Design review: a 68-residue minibinder against a GCN5-related N-acetyltransferase from Actinomycetes

The target is a GCN5-related N-acetyltransferase from Actinomycetes, and the sequence used may be one domain of it. Enzymes of this family typically move an acetyl group from acetyl-CoA onto another molecule. The structures below are computed models, and whether each mutation helped, hurt or left binding alone was also judged by computation, not by experiment.

Target sequence: MTIEVHPVDASRWADLEELFGGSGGYDGCWCMFWRLPNKELNANGPEANRQALHDLVHTGAQVGLVAYVGGAPAGWCSTGPRPGYARIERTKALKPDDPTDPRIWSIPCFYVGKEHRGRGVARALLDAAVARAAEAGATMLEGYPVANPKGAGAALSTGTVDLFTAAGFTVGGDQPASGRRVVTRRAL
Starting binder sequence: SYKRYKLFLLIQNLIDAGPDITLEEAQALAREIFGDSLTEADKEEFKAILRKEFADRLSPEFLERIFN

A model of the two together, with the target as the first chain:
């Protein structure tokens, strides 16, 4: 089974829209959680989030990657320079040493279509994000999985510790495994 | 739905706050996100979801009272 991964631009917006479907990713988030503070997310709602992501993609900015299986959109990850994810610096568990350094990239969100789960799509997205970040001159890629998740549907949107460590990321800090988000990092 | 979207926001904020969050803090967070928009049926549905999500991190009594 071949998984193709591509940067999302305006030409691939319709494919991303198809992938997210009526659910809008995780209950209408359109993967905007990491880009906006709580006040704005609360005011937005699903349709405003869809429009915000659409507009961001159409600027030509580095927003994320889409994965295809057999030509069908199968998965997504949000990835790009960490400063573009404003929520990260406001999240105590994730606080960056240098919040403005554009050479540090993040991959804070994965979405895999229901019929494509358990087939390596998230790993293909992560491997492609590593390659894309390195190609762009980034020096580090970070992910923010939840340690020891239990019963977590949408809470797994940030990936799992096992996904990241299998891909050569190391877990940062001395934080206890307590169902909290942790920082994982890979030097590029 | 708009209410399910707000539940997603609550779940993510509870994960970020960690297991030491007090009931009073969680109630304040729920009020910030939902205001007074939840019906009693909504509260029962959402508590069932939260119990599954946080079964080993937050007590059943905590989760029973989060929307009070």
């Amino acid at each position: 089974m071949t998984i193709e991964v591509h940067p999302v631009d305006a030409s691939r917006w319709a494919d991303l829209e198809e992938l997210f479907g009526g659910s809008g990713g995780y209950d209408g988030c359109w993967c905007m959680f990491w880009r906006l503070p709580n006040k704005e997310l609360n005011a937005n709602g699903p349709e405003a989030n869809r429009q915000a992501l659409h507009d961001l993609v159409h600027t030509g900015a580095q927003v994320g990657l889409v994965a295809y299986v057999g030509g069908a959109p199968a998965g997504w990850c949000s990835t790009g320079p960490r400063p573009g994810y404003a929520r990260i610096e406001r999240t105590k568990a994730l606080k960056p040493d240098d919040p403005t350094d554009p050479r540090i990239w993040s991959i804070p969100c994965f979405y895999v279509g229901k019929e494509h789960r358990g087939r390596g799509v998230a790993r293909a997205l992560l491997d492609a994000a590593v390659a894309r970040a390195a190609e762009a001159g980034a020096t580090m890629l970070e992910g923010y999985p939840v340690a020891n998740p239990k019963g977590a549907g949408a809470a797994l949107s940030t990936g799992t510790v096992d996904l990241f460590t299998a891909a050569g990321f190391t877990v940062g800090g001395d934080q206890p495994a307590s169902g909290r988000r942790v920082v994982t990092r890979r030097a590029l | 739905s708009y209410k399910r979207y707000k539940l997603f926001l609550l779940i993510q904020n509870l994960i970020d706050a960690g297991p030491d969050i007090t009931l009073e803090e969680a109630q304040a967070l729920a009020r910030e996100i939902f205001g007074d928009s939840l019906t009693e049926a909504d509260k029962e549905e959402f508590k069932a979801i939260l119990r599954k999500e946080f079964a080993d991190r937050l007590s059943p009594e905590f989760l029973e009272r989060i929307f009070n």

The starting design laid its first helix along the target and added smaller contacts from its second helix and loops. Near the start of that helix, Tyr2 packed on the target's Gly45 and Pro46, Arg4 paired with the target's Asp27, and Tyr5 sat among target residues Asp27, Gly28, Cys29, Leu41, Gly45 and Pro46. Further along, Phe8 packed on the target's Tyr26, Cys29, Phe33 and Ala154, Leu9 on its Leu41, and Ile15 on its Val146, Ala155 and Arg181. Gln12 and Asp16 also reached the target's Arg181. In the loops, Pro19 packed on the target's Arg180, Asp56 on its Lys150 and Arg57 on its Gly179.

The first candidate carried one mutation, arginine in place of Tyr5. Besides its packing, the tyrosine side chain hydrogen-bonded to the target's Asn49 and to the backbone of its Leu41. Binding of the target by this binder after the mutation was predicted to deteriorate badly, so the starting design was kept. Arg5 packed only on the target's Asp27, with hydrogen bonds to the backbone of its Leu41 and Asn44, and Tyr2 lost its own contacts. Probably the charged chain could not replace the ring's broad packing.

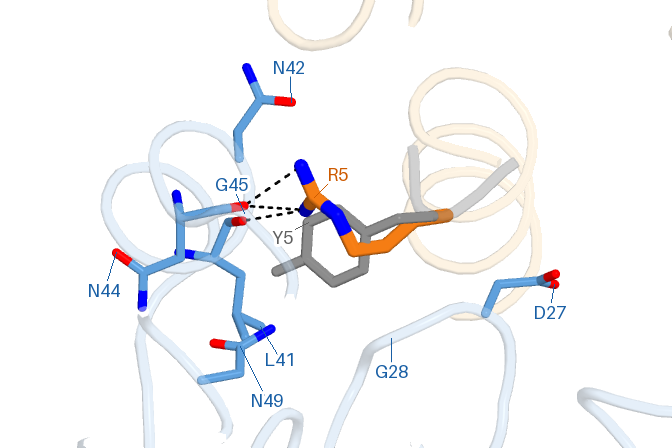
Arginine in place of Tyr5, with the old side chain in gray, the new one in orange and target residues including Asp27, Leu41, Asn44 and Asn49 in blue. In every panel, a dashed line is a polar contact in that particular model; the description keeps to bonds found in a majority of the models.

The next candidate put methionine in place of Gln12, which had packed on the target's Phe33 and hydrogen-bonded to its Ser157 and Arg181. The binder with Met12 was predicted to outbind the best design so far, and it was carried forward. Met12 gave up both hydrogen bonds and packed on the target's Phe33, Trp34 and Ala154. A likely reason is that a nonpolar side chain suits these largely nonpolar neighbors better than a polar one.

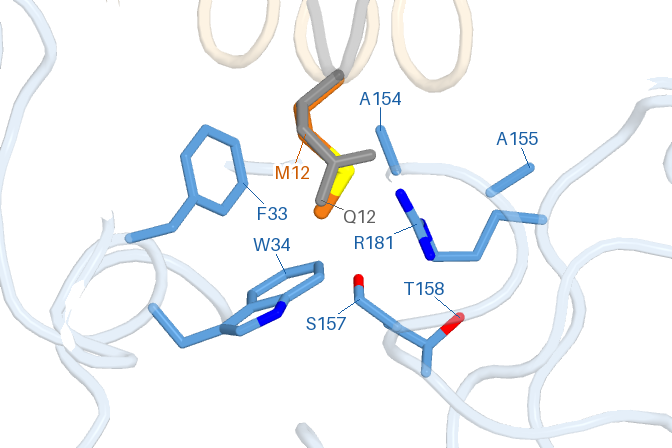
Methionine in place of Gln12, near the target's Phe33, Trp34, Ala154, Ser157 and Arg181.

On the Met12 design, threonine was placed at position 57 in place of Arg57, a loop residue that packed on the target's Gly179 and hydrogen-bonded to its backbone. When this mutation is applied, contact with the target should persist about unchanged, by prediction, and the design was not updated. Thr57 only grazed the target's Ser178 and Gly179. Perhaps losing a positive charge close to the target's Arg180 offset the lost hydrogen bond.

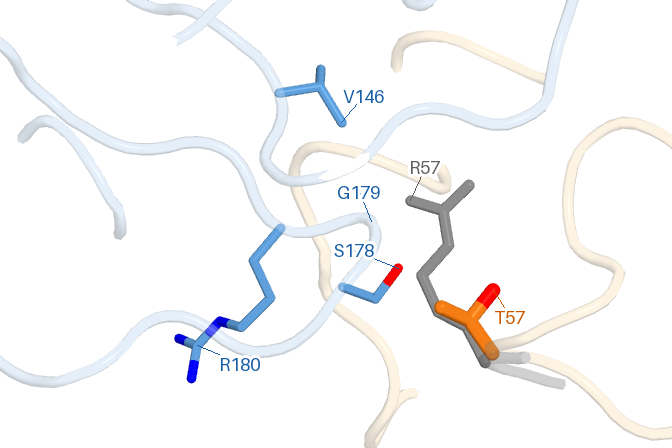
Threonine in place of Arg57, beside the target's Ser178, Gly179 and Arg180.

Another candidate combined threonine in place of Ile11, which packed on the target's Ala154, with leucine in place of Pro19, which packed on its Arg180. Think of the pair as a predicted neutral edit for binding; the best design so far stayed as it was. Both new side chains kept the contact of the residue they replaced, which fits the small effect.

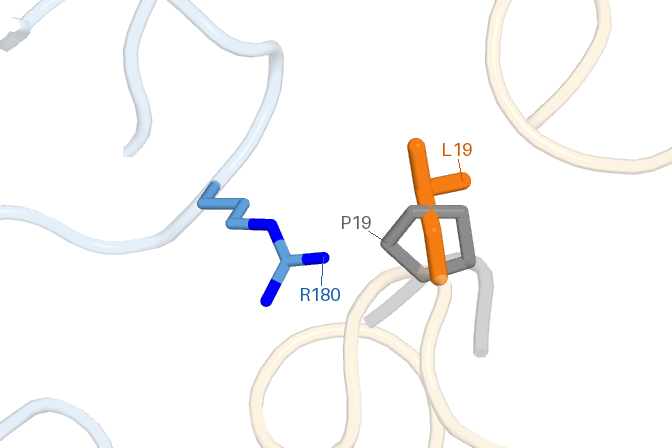
Leucine in place of Pro19, against the target's Arg180.

Two neighbors then changed together: glutamine in place of Arg4, which packed on the target's Asp27, and glutamate in place of Tyr5, with its wide packing and two hydrogen bonds. Binding of the target by this binder after the two mutations was predicted to deteriorate, and they were dropped. Gln4 made only slight contact with Asp27, while Glu5 packed on the target's Gly28 alone. Both changes made the binder more negative near the acidic Asp27, a plausible part of the cost, though the pair cannot be separated.

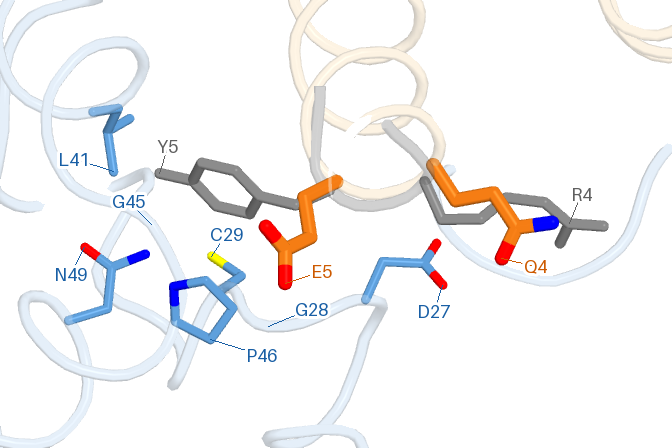
Glutamate in place of Tyr5 and glutamine in place of Arg4, near the target's Asp27, Gly28, Leu41, Pro46 and Asn49.

Position 5 changed again, to proline in place of Tyr5, alongside phenylalanine in place of Leu9, which packed on the target's Leu41. The binder with both mutations was predicted to underperform the best design so far by a wide margin, and was set aside. Pro5 kept packing only on the target's Gly28 and Pro46, while Phe9 held Leu41 and added Phe33. Since position 9 gained contact, the loss may lie more with proline, which is small and generally disfavored inside a helix, but the pair leaves this unproven.

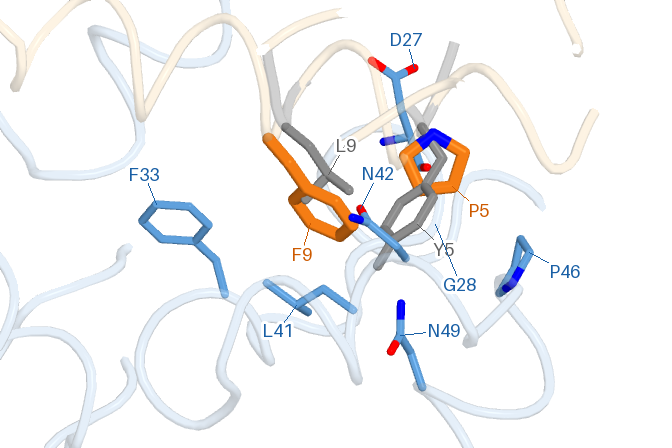
Proline in place of Tyr5 and phenylalanine in place of Leu9, near the target's Gly28, Phe33, Leu41, Pro46 and Asn49.

The following candidate had glutamine in place of Phe8, which packed on the target's Tyr26, Cys29, Phe33 and Ala154, and valine in place of Ile15, which packed on its Val146, Ala155 and Arg181. When these mutations are applied, contact with the target should weaken, according to the prediction, and neither was kept. Gln8 turned to the target's Asp27, with packing and a hydrogen bond, and Val15 made only light contact. Both positions lost nonpolar packing, which probably outweighed the new polar contact.

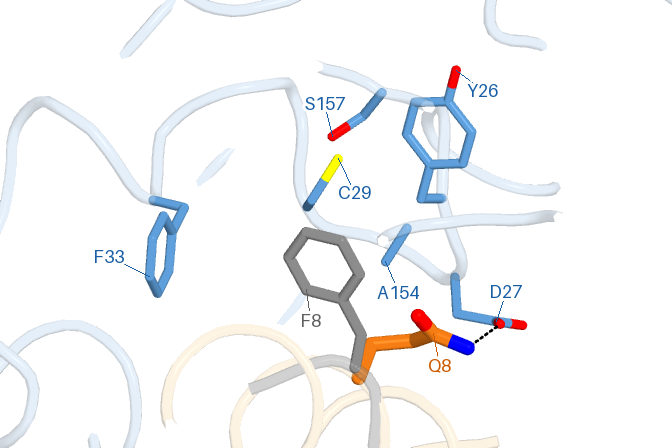
Glutamine in place of Phe8, near the target's Tyr26, Asp27, Cys29, Phe33 and Ala154.

Lysine then went in at two places: in place of Ile15, with the packing just described, and in place of Glu32, whose backbone hydrogen-bonded to the target's Asn42. Think of this pair as a large predicted downgrade to binding; the Met12 design remained the best so far. Lys32 kept the backbone hydrogen bond, but Lys15 only brushed the target's Val146, Ala155, Gly179 and Arg181. A positive charge near Arg181, where a nonpolar chain had packed, is a likely contributor.

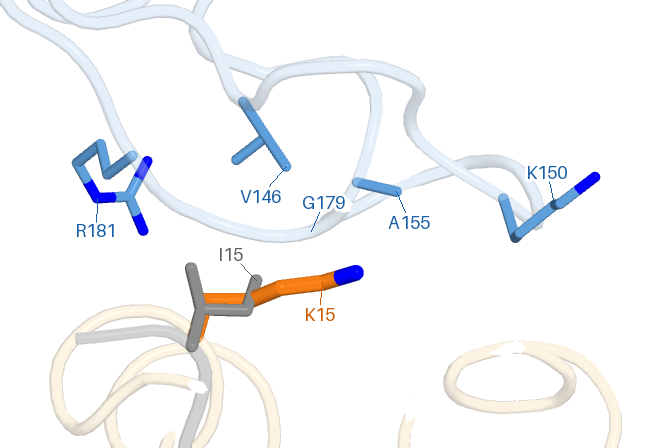
Lysine in place of Ile15, near the target's Val146, Lys150, Ala155, Gly179 and Arg181.

A further candidate joined threonine in place of Lys6, which lightly touched the target's Asn42, with alanine in place of Leu9, which packed on its Leu41. Binding of the target by this binder after these changes was predicted to deteriorate, and they were not carried forward. Thr6 had no steady contact with the target, and Ala9 made only slight contact with Phe33 and Leu41. Alanine is probably too short to fill leucine's place, though the loss of Lys6 may also count.

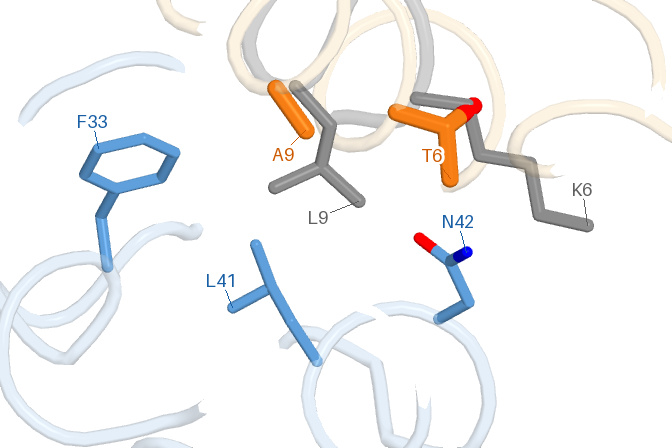
Alanine in place of Leu9 and threonine in place of Lys6, near the target's Phe33, Leu41 and Asn42.

Arginine in place of Tyr5 was tried again, this time with Met12 present; the tyrosine still had its full set of target contacts. The binder with Arg5 was predicted to underperform the best design so far, which kept its tyrosine. Arg5 packed on the target's Asp27 and hydrogen-bonded to the backbone of Asn44, while Tyr2 again lost its packing on Gly45 and Pro46. The same explanation fits: charge did not make up for the lost aromatic surface.

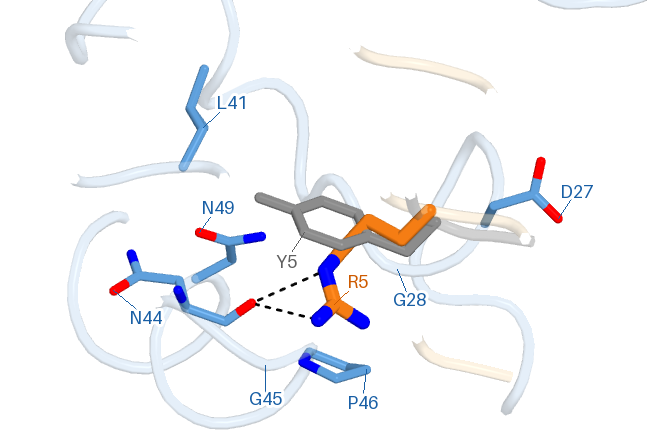
Arginine in place of Tyr5 on the Met12 design, near the target's Asp27, Leu41, Asn44, Pro46 and Asn49.

Next came methionine in place of Ile11, which packed on the target's Ala154, with glutamate in place of Met12, which packed on its Phe33, Trp34 and Ala154. When both mutations are applied, contact with the target should weaken, the prediction said, and they were rejected. Met11 kept its contact. Glu12 lost Trp34 but gained a salt bridge with the target's Arg181 and a hydrogen bond to its Ser157. Placing a charge among nonpolar neighbors may have cost more than these polar contacts returned.

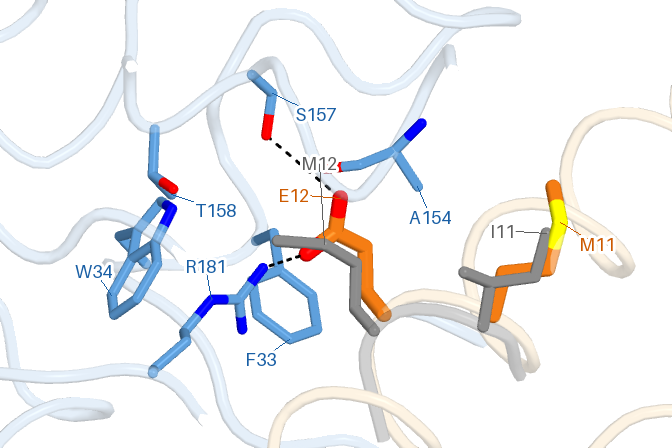
Glutamate in place of Met12 and methionine in place of Ile11, near the target's Phe33, Trp34, Ala154, Ser157 and Arg181.

A single mutation followed, tyrosine in place of Arg4, which packed on the target's Asp27. Think of it as a neutral edit for binding, by prediction; arginine stayed. Tyr4 packed on the same Asp27, so the ring may have made up for the lost positive charge.

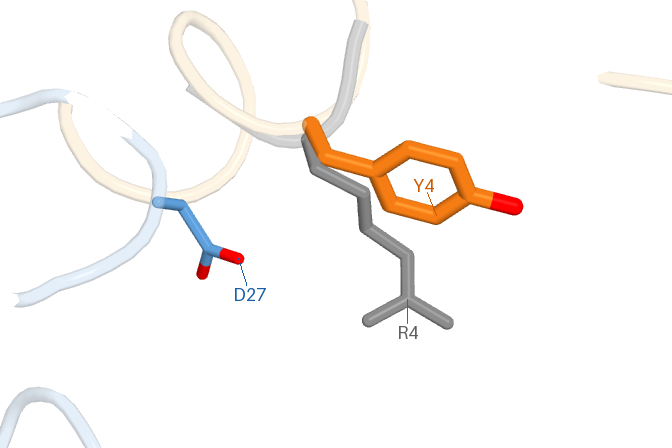
Tyrosine in place of Arg4, against the target's Asp27.

Attention moved to the second helix and a loop, with phenylalanine in place of Ile33, which lightly touched the target's Asn42, and glutamate in place of Ala55, which had no steady target contact. Binding of the target by this binder after the two mutations was predicted to improve, and both were carried forward. Phe33 of the binder packed on the target's Asn38 and Asn42, and Glu55 formed a salt bridge with its Lys150. Larger size at one site and opposite charge at the other are both plausible sources of the gain, which cannot be divided between them.

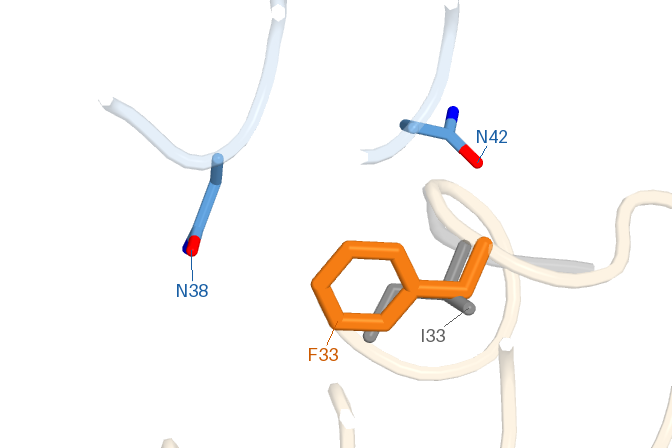
Phenylalanine in place of the binder's Ile33, against the target's Asn38 and Asn42.

On this new best, arginine was placed in place of Tyr2, which packed on the target's Gly45 and Pro46. The binder with Arg2 was predicted to match the best design so far, and was not adopted. Arg2 lost that packing but hydrogen-bonded to the backbone of the target's Asn42, an exchange that seems to have been roughly even.

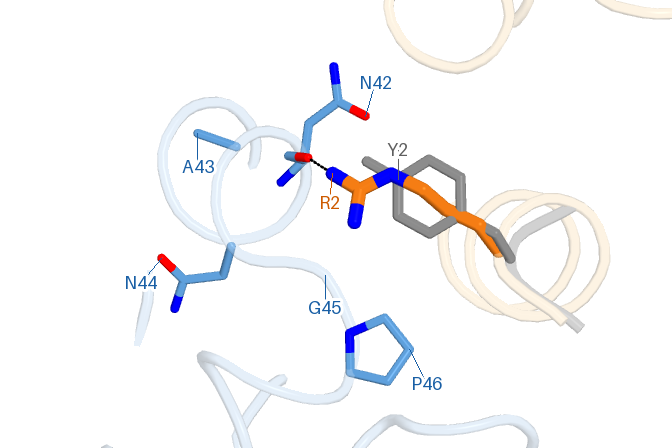
Arginine in place of Tyr2, near the target's Asn42, Asn44, Gly45 and Pro46.

Asparagine in place of Asp16 was then paired with threonine in place of Arg57. Asp16 packed on the target's Thr91 and formed a salt bridge with its Arg181; Arg57 touched Gly179 and lay close to the like-charged Arg180. When the two are applied, contact with the target should strengthen, by prediction, and both were carried forward. Asn16 kept Thr91 and a hydrogen bond to Arg181, and Thr57 still packed on Gly179. Relief of the repulsion near Arg180 may have helped, but threonine alone had seemed neutral on an earlier design, so the contacts do not fully explain the gain.

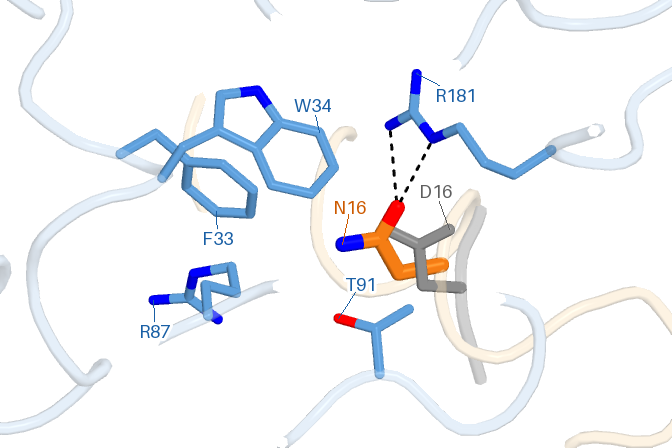
Asparagine in place of Asp16, near the target's Arg87, Thr91 and Arg181.

The next pair was isoleucine in place of Leu9, which packed on the target's Leu41, and phenylalanine in place of Leu29, which lightly touched its Asn38. Think of the pair as a neutral edit for binding, as predicted; it was not adopted. Ile9 packed on the target's Phe33 and Leu41, and Phe29 touched Asn38 no more than before. Isoleucine is nonpolar and close in size to leucine, which fits the result.

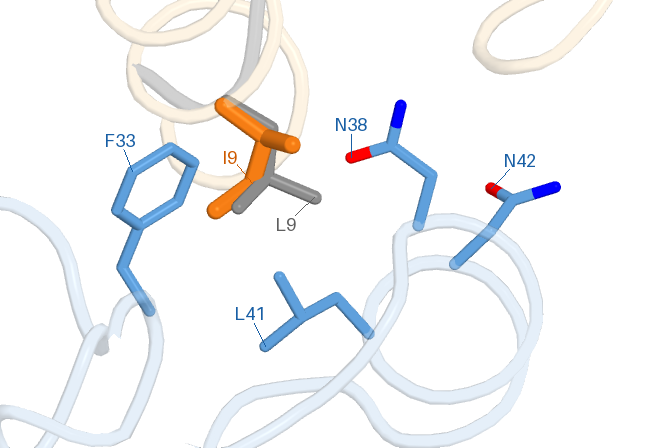
Isoleucine in place of Leu9, near the target's Phe33, Asn38, Leu41 and Asn42.

Position 2 was revisited with tryptophan in place of Tyr2, which still packed on the target's Gly45 and Pro46. Binding of the target by this binder after the mutation was predicted to remain comparable, and tyrosine was retained. Trp2 kept both contacts and added Asn44, but the larger ring apparently brought little extra.

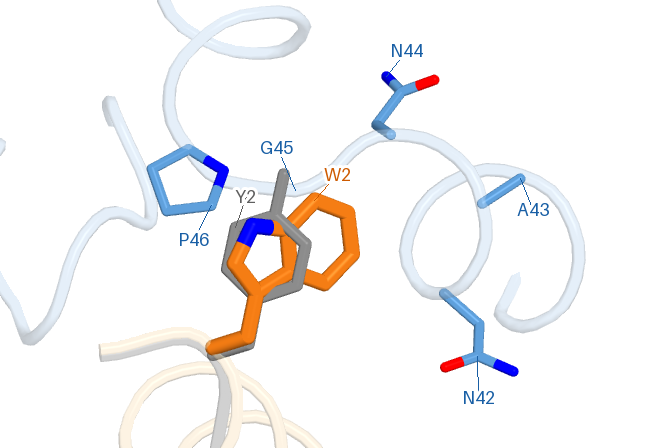
Tryptophan in place of Tyr2, near the target's Asn42, Asn44, Gly45 and Pro46.

The last candidate placed glutamate at two sites: in place of Lys6, which hydrogen-bonded to the target's Asn42, and in place of Phe8, which packed on its Tyr26, Cys29 and Ala154. The binder with both mutations was predicted to underperform the best design so far by a large margin, and was discarded. The model gave no trustworthy placement for it, so no new contacts can be described. Replacing an aromatic ring with a negative charge near the target's Asp27 is a likely problem, though the change at Lys6 may share the blame.

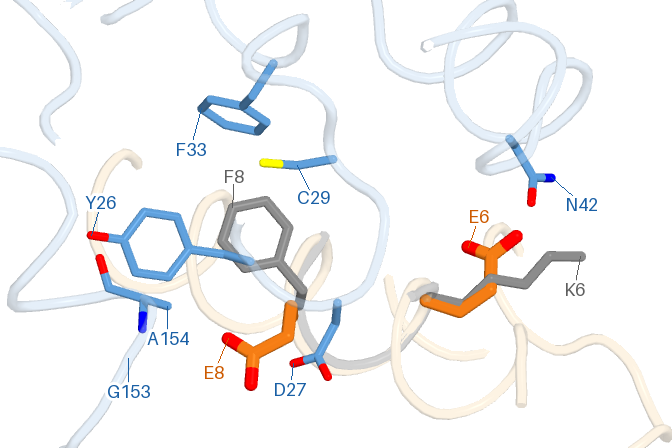
Glutamate in place of Phe8 and Lys6, laid onto the earlier design's pose near the target's Tyr26, Asp27, Cys29, Asn42 and Ala154.

The overall best was therefore the design with Met12, Asn16, Phe33, Glu55 and Thr57, predicted to bind far better than the starting design.

Final binder sequence: SYKRYKLFLLIMNLINAGPDITLEEAQALAREFFGDSLTEADKEEFKAILRKEFEDTLSPEFLERIFN

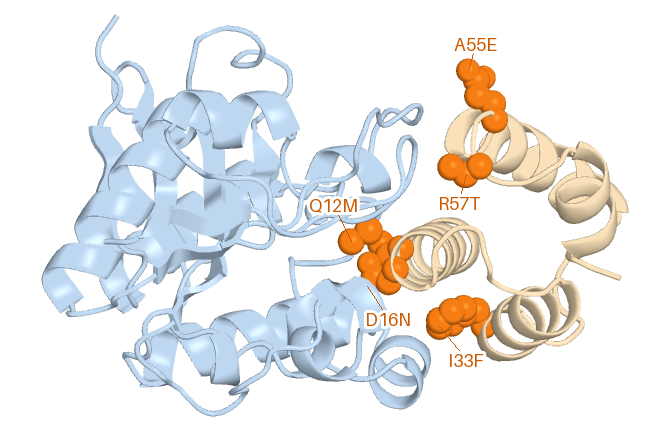
The whole final complex, with the target in pale blue, the binder in pale orange and the side chains that differ from the start as orange spheres.

For this target, the predictions favor a first helix that presents a mostly nonpolar face. Position 5 wants tyrosine: arginine alone failed twice, and glutamate and proline failed in pairs. Position 8 appears to want phenylalanine, since glutamine and glutamate both came in losing pairs. At position 12, methionine was favored over glutamine on its own, and glutamate lost in a pair. Leucine or isoleucine seems to suit position 9, while isoleucine is the safer choice at position 15, where valine and lysine each appeared in losing pairs.

Other positions are more forgiving. Position 2 accepted tyrosine, arginine or tryptophan, and position 4 accepted arginine or tyrosine. Phenylalanine at 33 with glutamate at 55, near the target's Lys150, was favored as a pair, as was asparagine at 16 with threonine at 57; neither gain can be assigned to one residue. What to avoid is charge in place of the nonpolar or aromatic contacts at 5, 8, 12 and 15, even where it offers a new salt bridge, and probably proline at position 5.